Scientist: What is the target, and where does the binder sit on it?

Colleague: It is a virulence protein from Bacteroidales, or possibly one domain of it. The binder, a nanobody, sits against helical segments and the loop region that follows them. Every structure and outcome here is computed, and none is measured.

Scientist: The target sequence is: MERAIITISENGRVNIPSDNVWMSEIELVELFGVIAPTLRAAIRAIYKNGVFCSATTQRCDLATPASWATYYNLEVVITLAFRLKTYEANLIRQKVLEGICQRKESEISILLSFGSIGRRIFPKGL

The starting nanobody is: QLQLVESGGGLVQAGGSMRLSCAASGTFSIFMMGWHRQAPGKQRELVARIANDDTYYDDSVKGRFTISRDNTKNTVYLQMNSLKVEDTAVYYCAAKGPYPENDSDDDGLYWGQGTQVTVSS

Here is the predicted structure of the unmutated complex.
Amino acid sequence: MERAIITISENGRVNIPSDNVWMSEIELVELFGVIAPTLRAAIRAIYKNGVFCSATTQRCDLATPASWATYYNLEVVITLAFRLKTYEANLIRQKVLEGICQRKESEISILLSFGSIGRRIFPKGL
Amino acid sequence: QLQLVESGGGLVQAGGSMRLSCAASGTFSIFMMGWHRQAPGKQRELVARIANDDTYYDDSVKGRFTISRDNTKNTVYLQMNSLKVEDTAVYYCAAKGPYPENDSDDDGLYWGQGTQVTVSS
Repeated sequence: MERAIITISENGRVNIPSDNVWMSEIELVELFGVIAPTLRAAIRAIYKNGVFCSATTQRCDLATPASWATYYNLEVVITLAFRLKTYEANLIRQKVLEGICQRKESEISILLSFGSIGRRIFPKGL
Repeated sequence: QLQLVESGGGLVQAGGSMRLSCAASGTFSIFMMGWHRQAPGKQRELVARIANDDTYYDDSVKGRFTISRDNTKNTVYLQMNSLKVEDTAVYYCAAKGPYPENDSDDDGLYWGQGTQVTVSS
């Protein structure tokens, strides 16, 4: 199955691919820095509330010629990042929020250009 | 809880045909079904699987075996044509569905009890 995954580099940089994200339990355990029972409990809790439909948020395919795995889509993975309390989950949350805020920042910059010098008002550079 | 019941195995002469059936019963969705086989003294190997409308076949059976699924009956079939003596094995049905609905001891993978297929020369 052709797919992308979320990664955290050695220096803490989070990469969230634009589409086609599907991640297995093993990959999510590594991504979030949790053990498998913790991850399974979090996934169970997410589906218990009925927000996600398994038919659209999960896939099942060969992991190897001899084994089968379940893969979770981007919505599930991001929801896990906002549920789990690990350092890695926090990095992913910050990356998601950064993306949202950057989209809004251009709108705010237009409004503030009427009376302000921009970089000292919102993000403080060093 | 998923239960898998295989049927259709037995004795057949080389060059012959046989159809295996596997009916799934339970209260959950099934994403993938497939057939594995285990010959005496060998490891269990994947024969074919079907996921949605996508199929996969081991090279040893490609062109001779056809997997199909009847979603109205939760049943998967393996049509086996041009059978060879080396196809002799116990054939196991397998199914995997979504988590957590399908939370088995084997990571949501369920197995039937198997059906013997014997191809005589």

Numbering runs sequentially along each chain, without an antibody scheme. Does combining Y56V, A94L, P98D and Y99K in the binder damage the interface?

Colleague: Yes, predicted binding suffers greatly. At the start, Y56 in CDR2 rests on target L62, while A94 and P98 in CDR3 meet target W68 and S54. Binder Y99 lies against target R40, I43 and R44. This candidate has no reliable pose, so its contacts are unknown. Lysine between two arginines may be repelled, but no single substitution can be blamed.

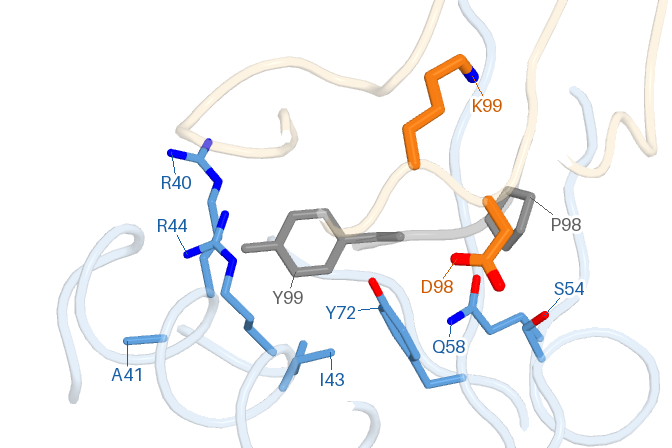
Y99K and P98D are laid onto the earlier pose near target R40, R44 and S54, with old side chains gray, new ones orange and target residues blue. Only one of the repeated predictions is pictured each time, with dashes for its possible hydrogen bonds; the discussion ignores those that don't recur across predictions.

Scientist: Would the starting nanobody bind better or worse after M32F and P100Y?

Colleague: Far worse, by prediction. M32 in CDR1 contacts target C60 and W68, and P100 in CDR3 contacts target R44 and Y47. With both replaced, the binder cannot be placed with confidence. Losing proline's rigidity might disturb CDR3.

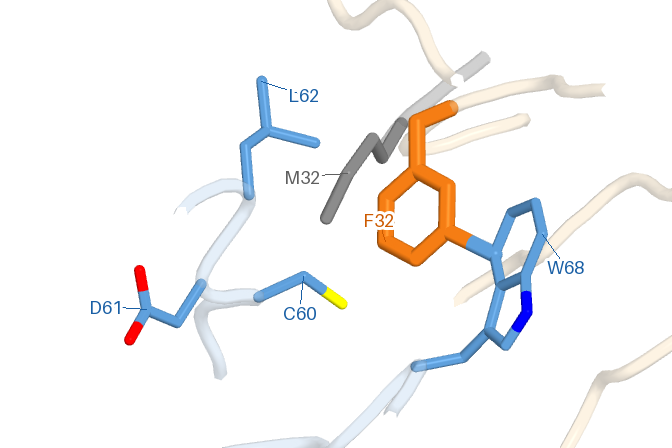
M32F is shown beside target C60, D61, L62 and W68.

Scientist: Does the P98A candidate hold onto the target as well as the start does?

Colleague: Yes, and it is predicted to hold better, becoming the current lead. Proline's contact with target S54 gives way to a hydrogen bond from the alanine backbone to target Q58. Unlike proline, alanine has a backbone NH and room to flex, which may help the loop settle. Binder Y99 also gains contact with target Y47, though it loses its hydrogen bond to target R40.

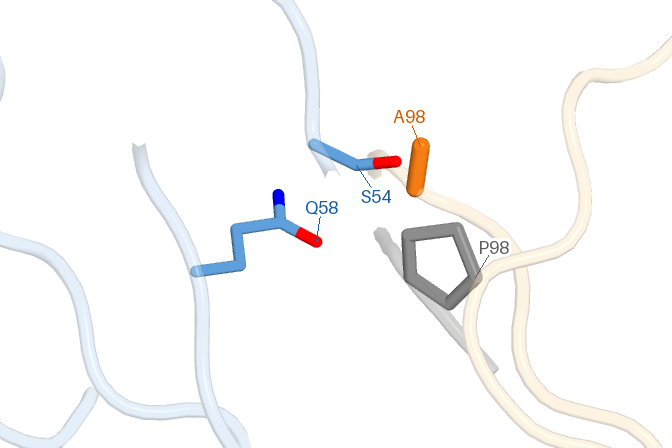
P98A is shown with target S54 and Q58.

Scientist: Is adding F31L and S104D favourable for binding?

Colleague: Yes, favourable in the predictions, and both join P98A in the current lead. In CDR1, F31 lies against target Q58, R59 and T70, whereas the smaller leucine meets Q58 and C60. Nearby, binder S29 gains a hydrogen bond to target S54. In CDR3, S104 only grazes target R40, and aspartate there finds no lasting partner. That suggests leucine matters more, although the two arrive together.

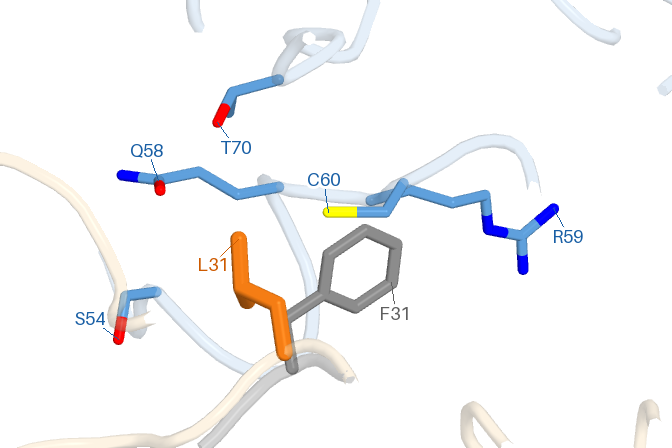
F31L is shown near target Q58, R59, C60 and T70, with the old binder laid onto the new pose.

Scientist: Is G97L a gain or a loss for binding?

Colleague: A predicted loss. Neither residue at this CDR3 position keeps contact with the target, so direct contacts don't explain it. The effect may be indirect, since the bond from binder S29 to target S54 disappears, as does the contact of binder A51 with target L62.

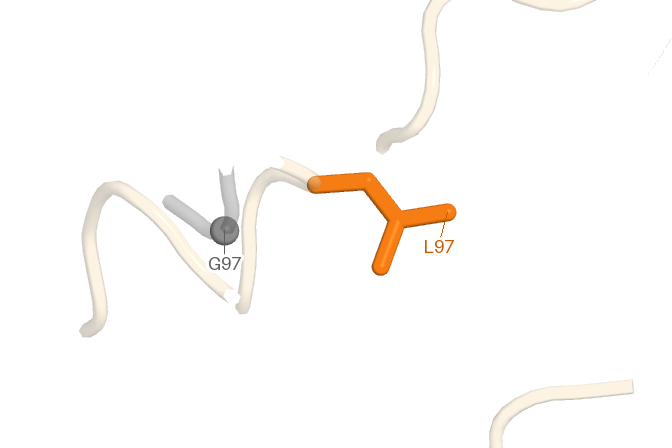
G97L is shown with no target residue close enough to draw.

Scientist: Do A98S and Y99R together damage the interface?

Colleague: Yes, binding is expected to suffer. Binder position 98 only brushes target S54 and Q58 either way. Arginine at 99 keeps the backbone hydrogen bond to target Q58 and forms a salt bridge with target E25. However, it gives up tyrosine's packing against target R40, I43 and R44 and brings positive charge near R40. The salt bridge apparently cannot make up for that.

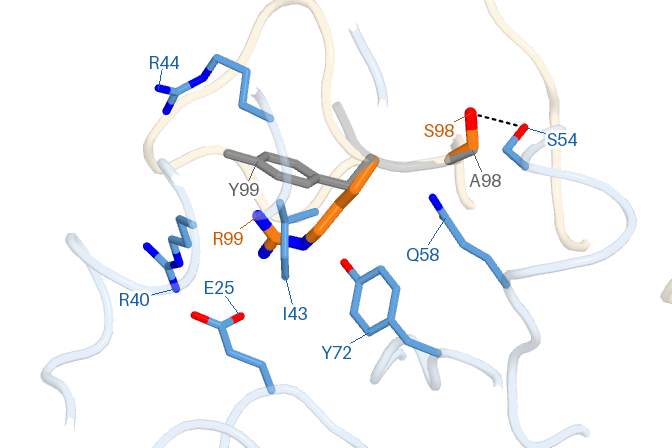
Y99R and A98S are shown with target E25, R40, I43, R44, S54 and Q58.

Scientist: Would the current lead bind better or worse after L31F and M32P?

Colleague: Much worse, as modelled. Binder residue 31 leaves target Q58 and C60 for A55. Proline at 32 retains target C60 and W68 but loses methionine's contact with L62. Proline may also distort the CDR1 backbone, though the two substitutions aren't separated here.

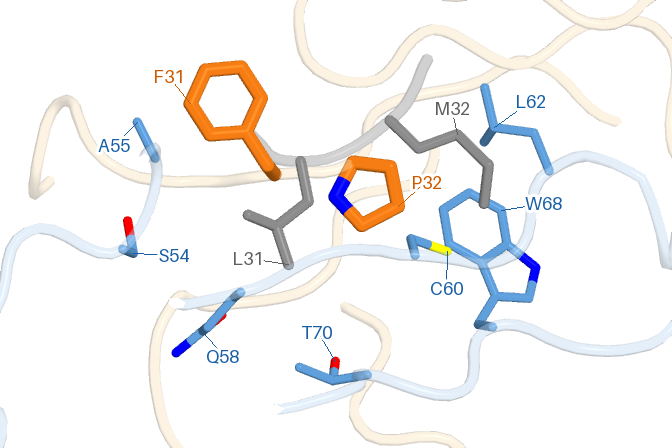
L31F and M32P are shown with target A55, Q58, C60, L62 and W68.

Scientist: With M32F and P100Y made on the current lead this time, does the candidate hold on as well as before?

Colleague: No, it is predicted to hold far less well. F32 keeps all of methionine's target partners, C60, L62 and W68. Y100 still meets target Y47 but loses R44, and its neighbour Y99 loses a hydrogen bond to the target R40 backbone. I suspect the missing proline, although neither substitution is tested alone.

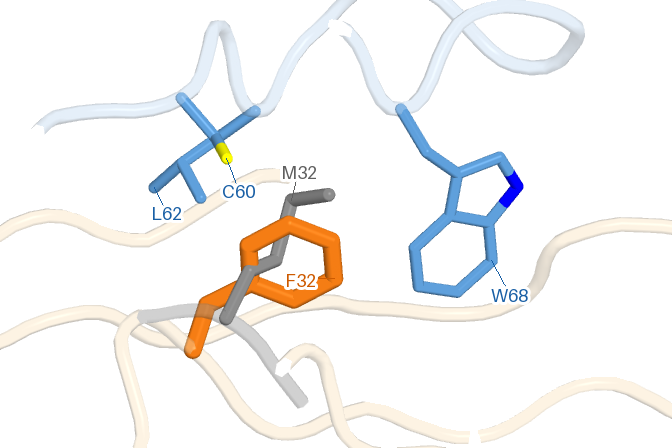
M32F is shown against target C60, L62 and W68.

Scientist: Is the combination of S29T, M32F, G97L and N102Y favourable?

Colleague: Yes, computed binding improves, and all four enter the current lead. In CDR1, T29 trades serine's hydrogen bond to target S54 for packing against S54 and A55. F32 sits on the same hydrophobic patch as methionine, and L97 still has no stable target contact. In CDR3, residue 102, previously unengaged, bonds through its backbone to target R44. Binder D104 now contacts target R40 and forms a salt bridge with R44. Engaging those arginines may explain the gain, but no substitution earns individual credit. G97L is a predicted loss by itself, so it is either outweighed or behaves differently here.

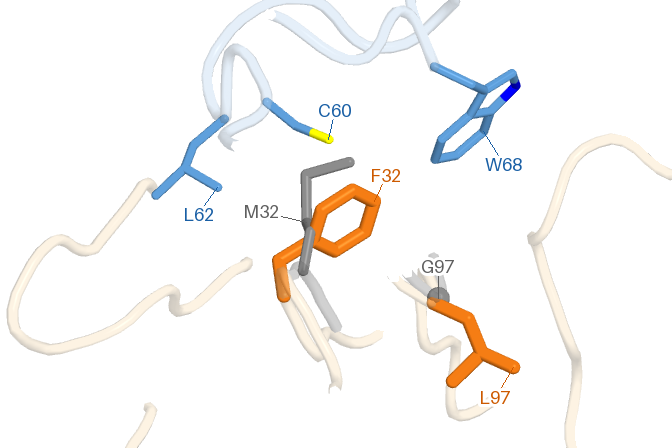
M32F and G97L are shown with target C60, L62 and W68.

Scientist: Is a candidate with T29F, L31Y, I50F and Y99E a gain or a loss?

Colleague: A large predicted loss, with no dependable pose. Bulky rings replace T29 and L31, which fit against target S54, A55, Q58 and C60, and also I50 in CDR2, which skims target L62. Glutamate at 99 might seem suited to the target's arginines, but it lacks the flat ring that lies against them. Either crowding or lost packing could be responsible.

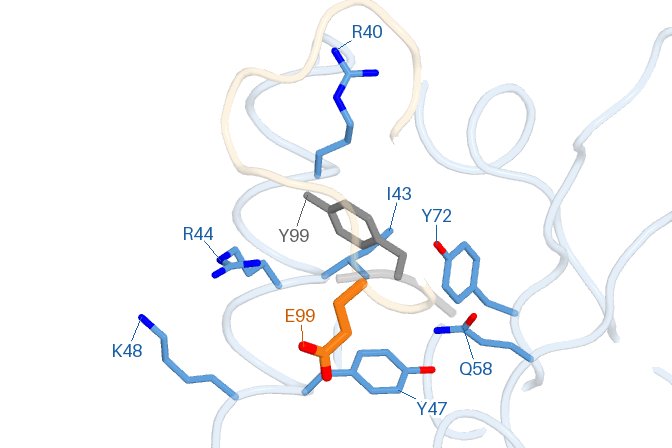
Y99E is shown among target R40, I43, R44, Y47 and Q58.

Scientist: Do T29S, A51H, D54R and Y102G damage the interface?

Colleague: Yes, modelled binding suffers badly. Binder S29 and G102 keep only glancing contact with target S54 and R44, respectively. In CDR2, residue 51 shifts from target L62 to R59 and C60. Binder residue 54, formerly just brushing target L62, now puts a positive charge near target R59. Repulsion and looser packing probably both contribute.

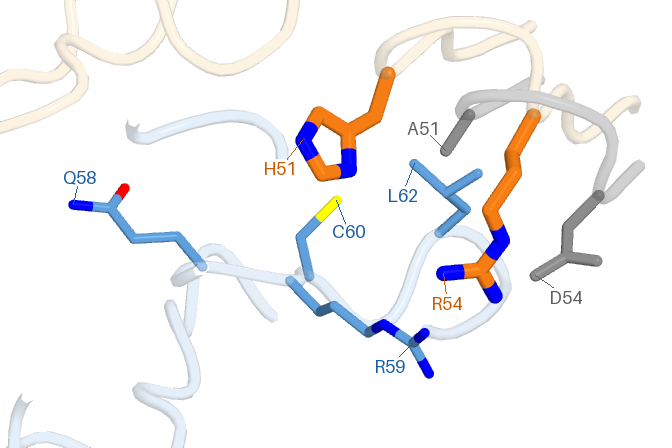
A51H and D54R are shown with target Q58, R59, C60 and L62.

Scientist: Would the current lead bind better or worse after T29W and Y99D?

Colleague: Far worse, the prediction says, and no trustworthy pose emerges. Tryptophan may be too big for threonine's place against target S54 and A55, while aspartate is unlikely to reproduce tyrosine's broad contact with target R40, I43 and R44.

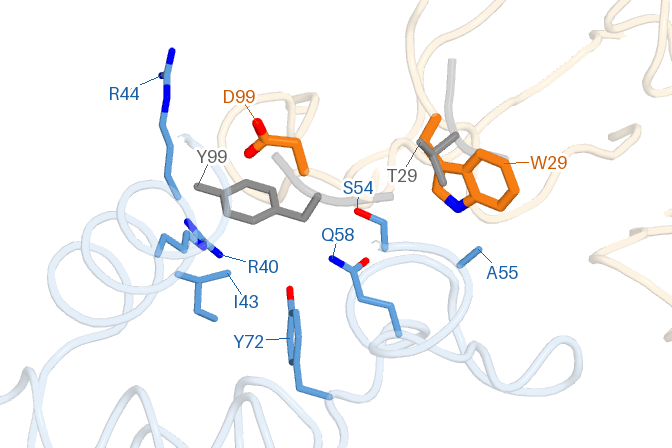
Y99D and T29W are shown with target R40, I43, R44, S54 and A55.

Scientist: Does a candidate with L31F and N52G still hold on as well?

Colleague: No, its predicted hold is much weaker. F31 meets target Q58 and C60 just as leucine does. Glycine in CDR2 removes the faint contact of N52 with target A55, and binder T29 also loses A55. These small shifts don't readily explain so large a drop.

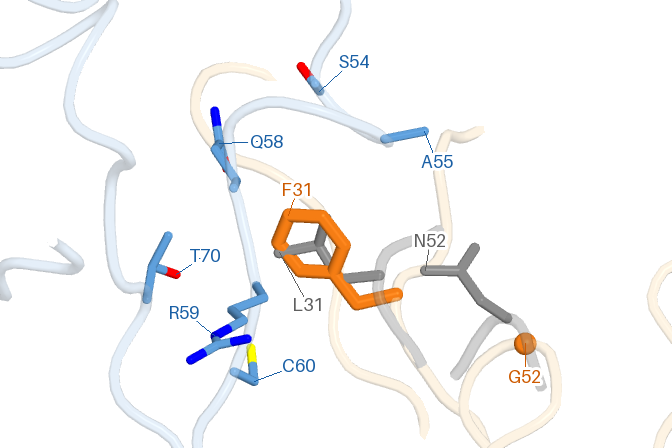
L31F and N52G are shown near target A55, Q58 and C60.

Scientist: Is L31F on its own favourable?

Colleague: No, it is computed to be strongly unfavourable, and here the substitution is isolated. The ring keeps target Q58 and C60 and adds R59 and T70, but binder T29 loses target A55 and binder K96 loses target C60. The larger side chain may gain its contacts by displacing its neighbours.

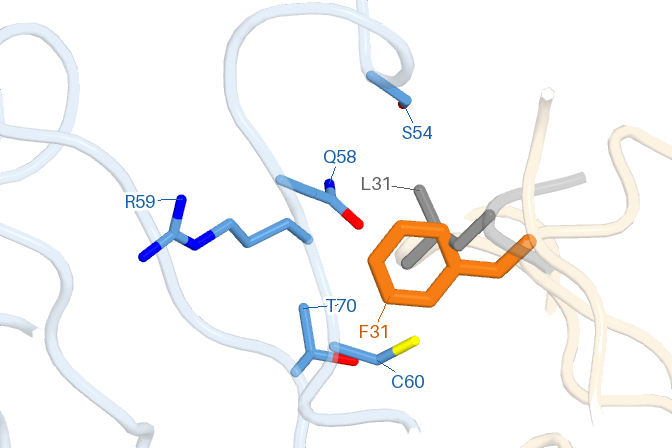
L31F is shown with target S54, Q58, R59, C60 and T70.

Scientist: Are T29S, L31F, D53G and Y102N together a gain or a loss?

Colleague: A large loss in expected binding. Serine at 29 lets go of target S54 and A55, and F31 again spreads onto target R59 and T70. Position 53 in CDR2 has no consistent partner either way. N102 keeps the backbone bond to target R44, so that bond doesn't require tyrosine. Binder F32, R49 and A51 each lose an interaction with target L62. Given its effect alone, L31F could account for much of this.

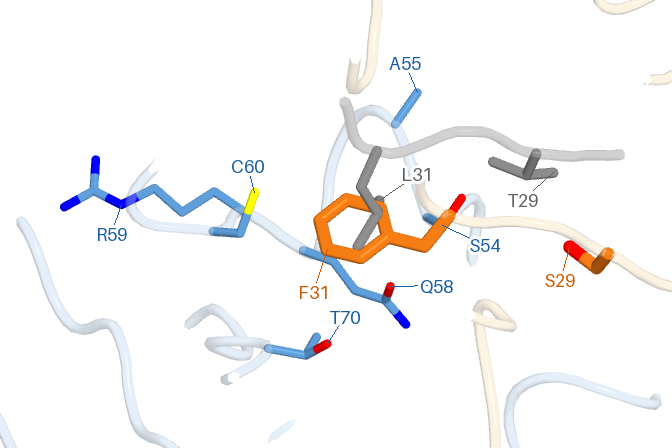
L31F and T29S are shown with target S54, A55, Q58, R59, C60 and T70.

Scientist: Which design comes out best overall?

Colleague: The current lead, carrying S29T, F31L, M32F, G97L, P98A, N102Y and S104D. It is predicted to bind far better than the start, with a confidently modelled interface.

Its sequence is: QLQLVESGGGLVQAGGSMRLSCAASGTFTILFMGWHRQAPGKQRELVARIANDDTYYDDSVKGRFTISRDNTKNTVYLQMNSLKVEDTAVYYCAAKLAYPEYDDDDDGLYWGQGTQVTVSS

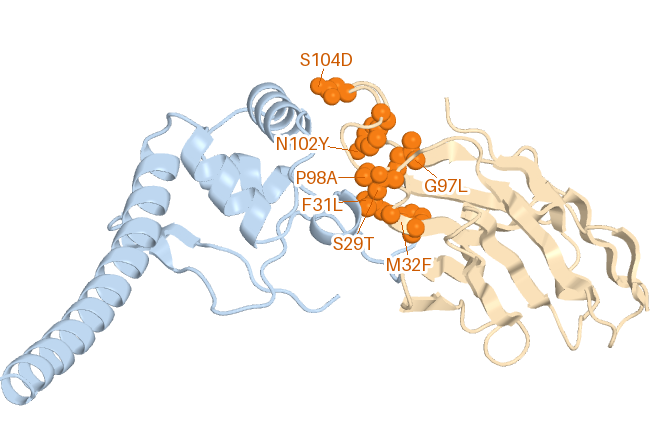
The whole final complex shows the target in pale blue and the binder in pale orange, with side chains that differ from the start as orange spheres.

Scientist: What does this target want from a binder?

Colleague: The predictions favour hydrophobic cover for target C60, L62 and W68, supplied by binder L31, F32, A51, Y56 and L109, with binder R49 and K96 hydrogen bonding to the target loop's backbone. The clearest preference is leucine over phenylalanine at 31. Methionine and phenylalanine both reach the patch from 32, and a small residue such as threonine suits 29.

At the target helix bearing R40 and R44, they favour tyrosine at binder position 99 and proline at 100, with alanine rather than proline at 98, a backbone hydrogen bond from 102 and aspartate at 104. They disfavour charged replacements for Y99, tyrosine at 100, large rings at 29, proline at 32 and positive charge near target R59, although each of those warnings rests on candidates with several substitutions.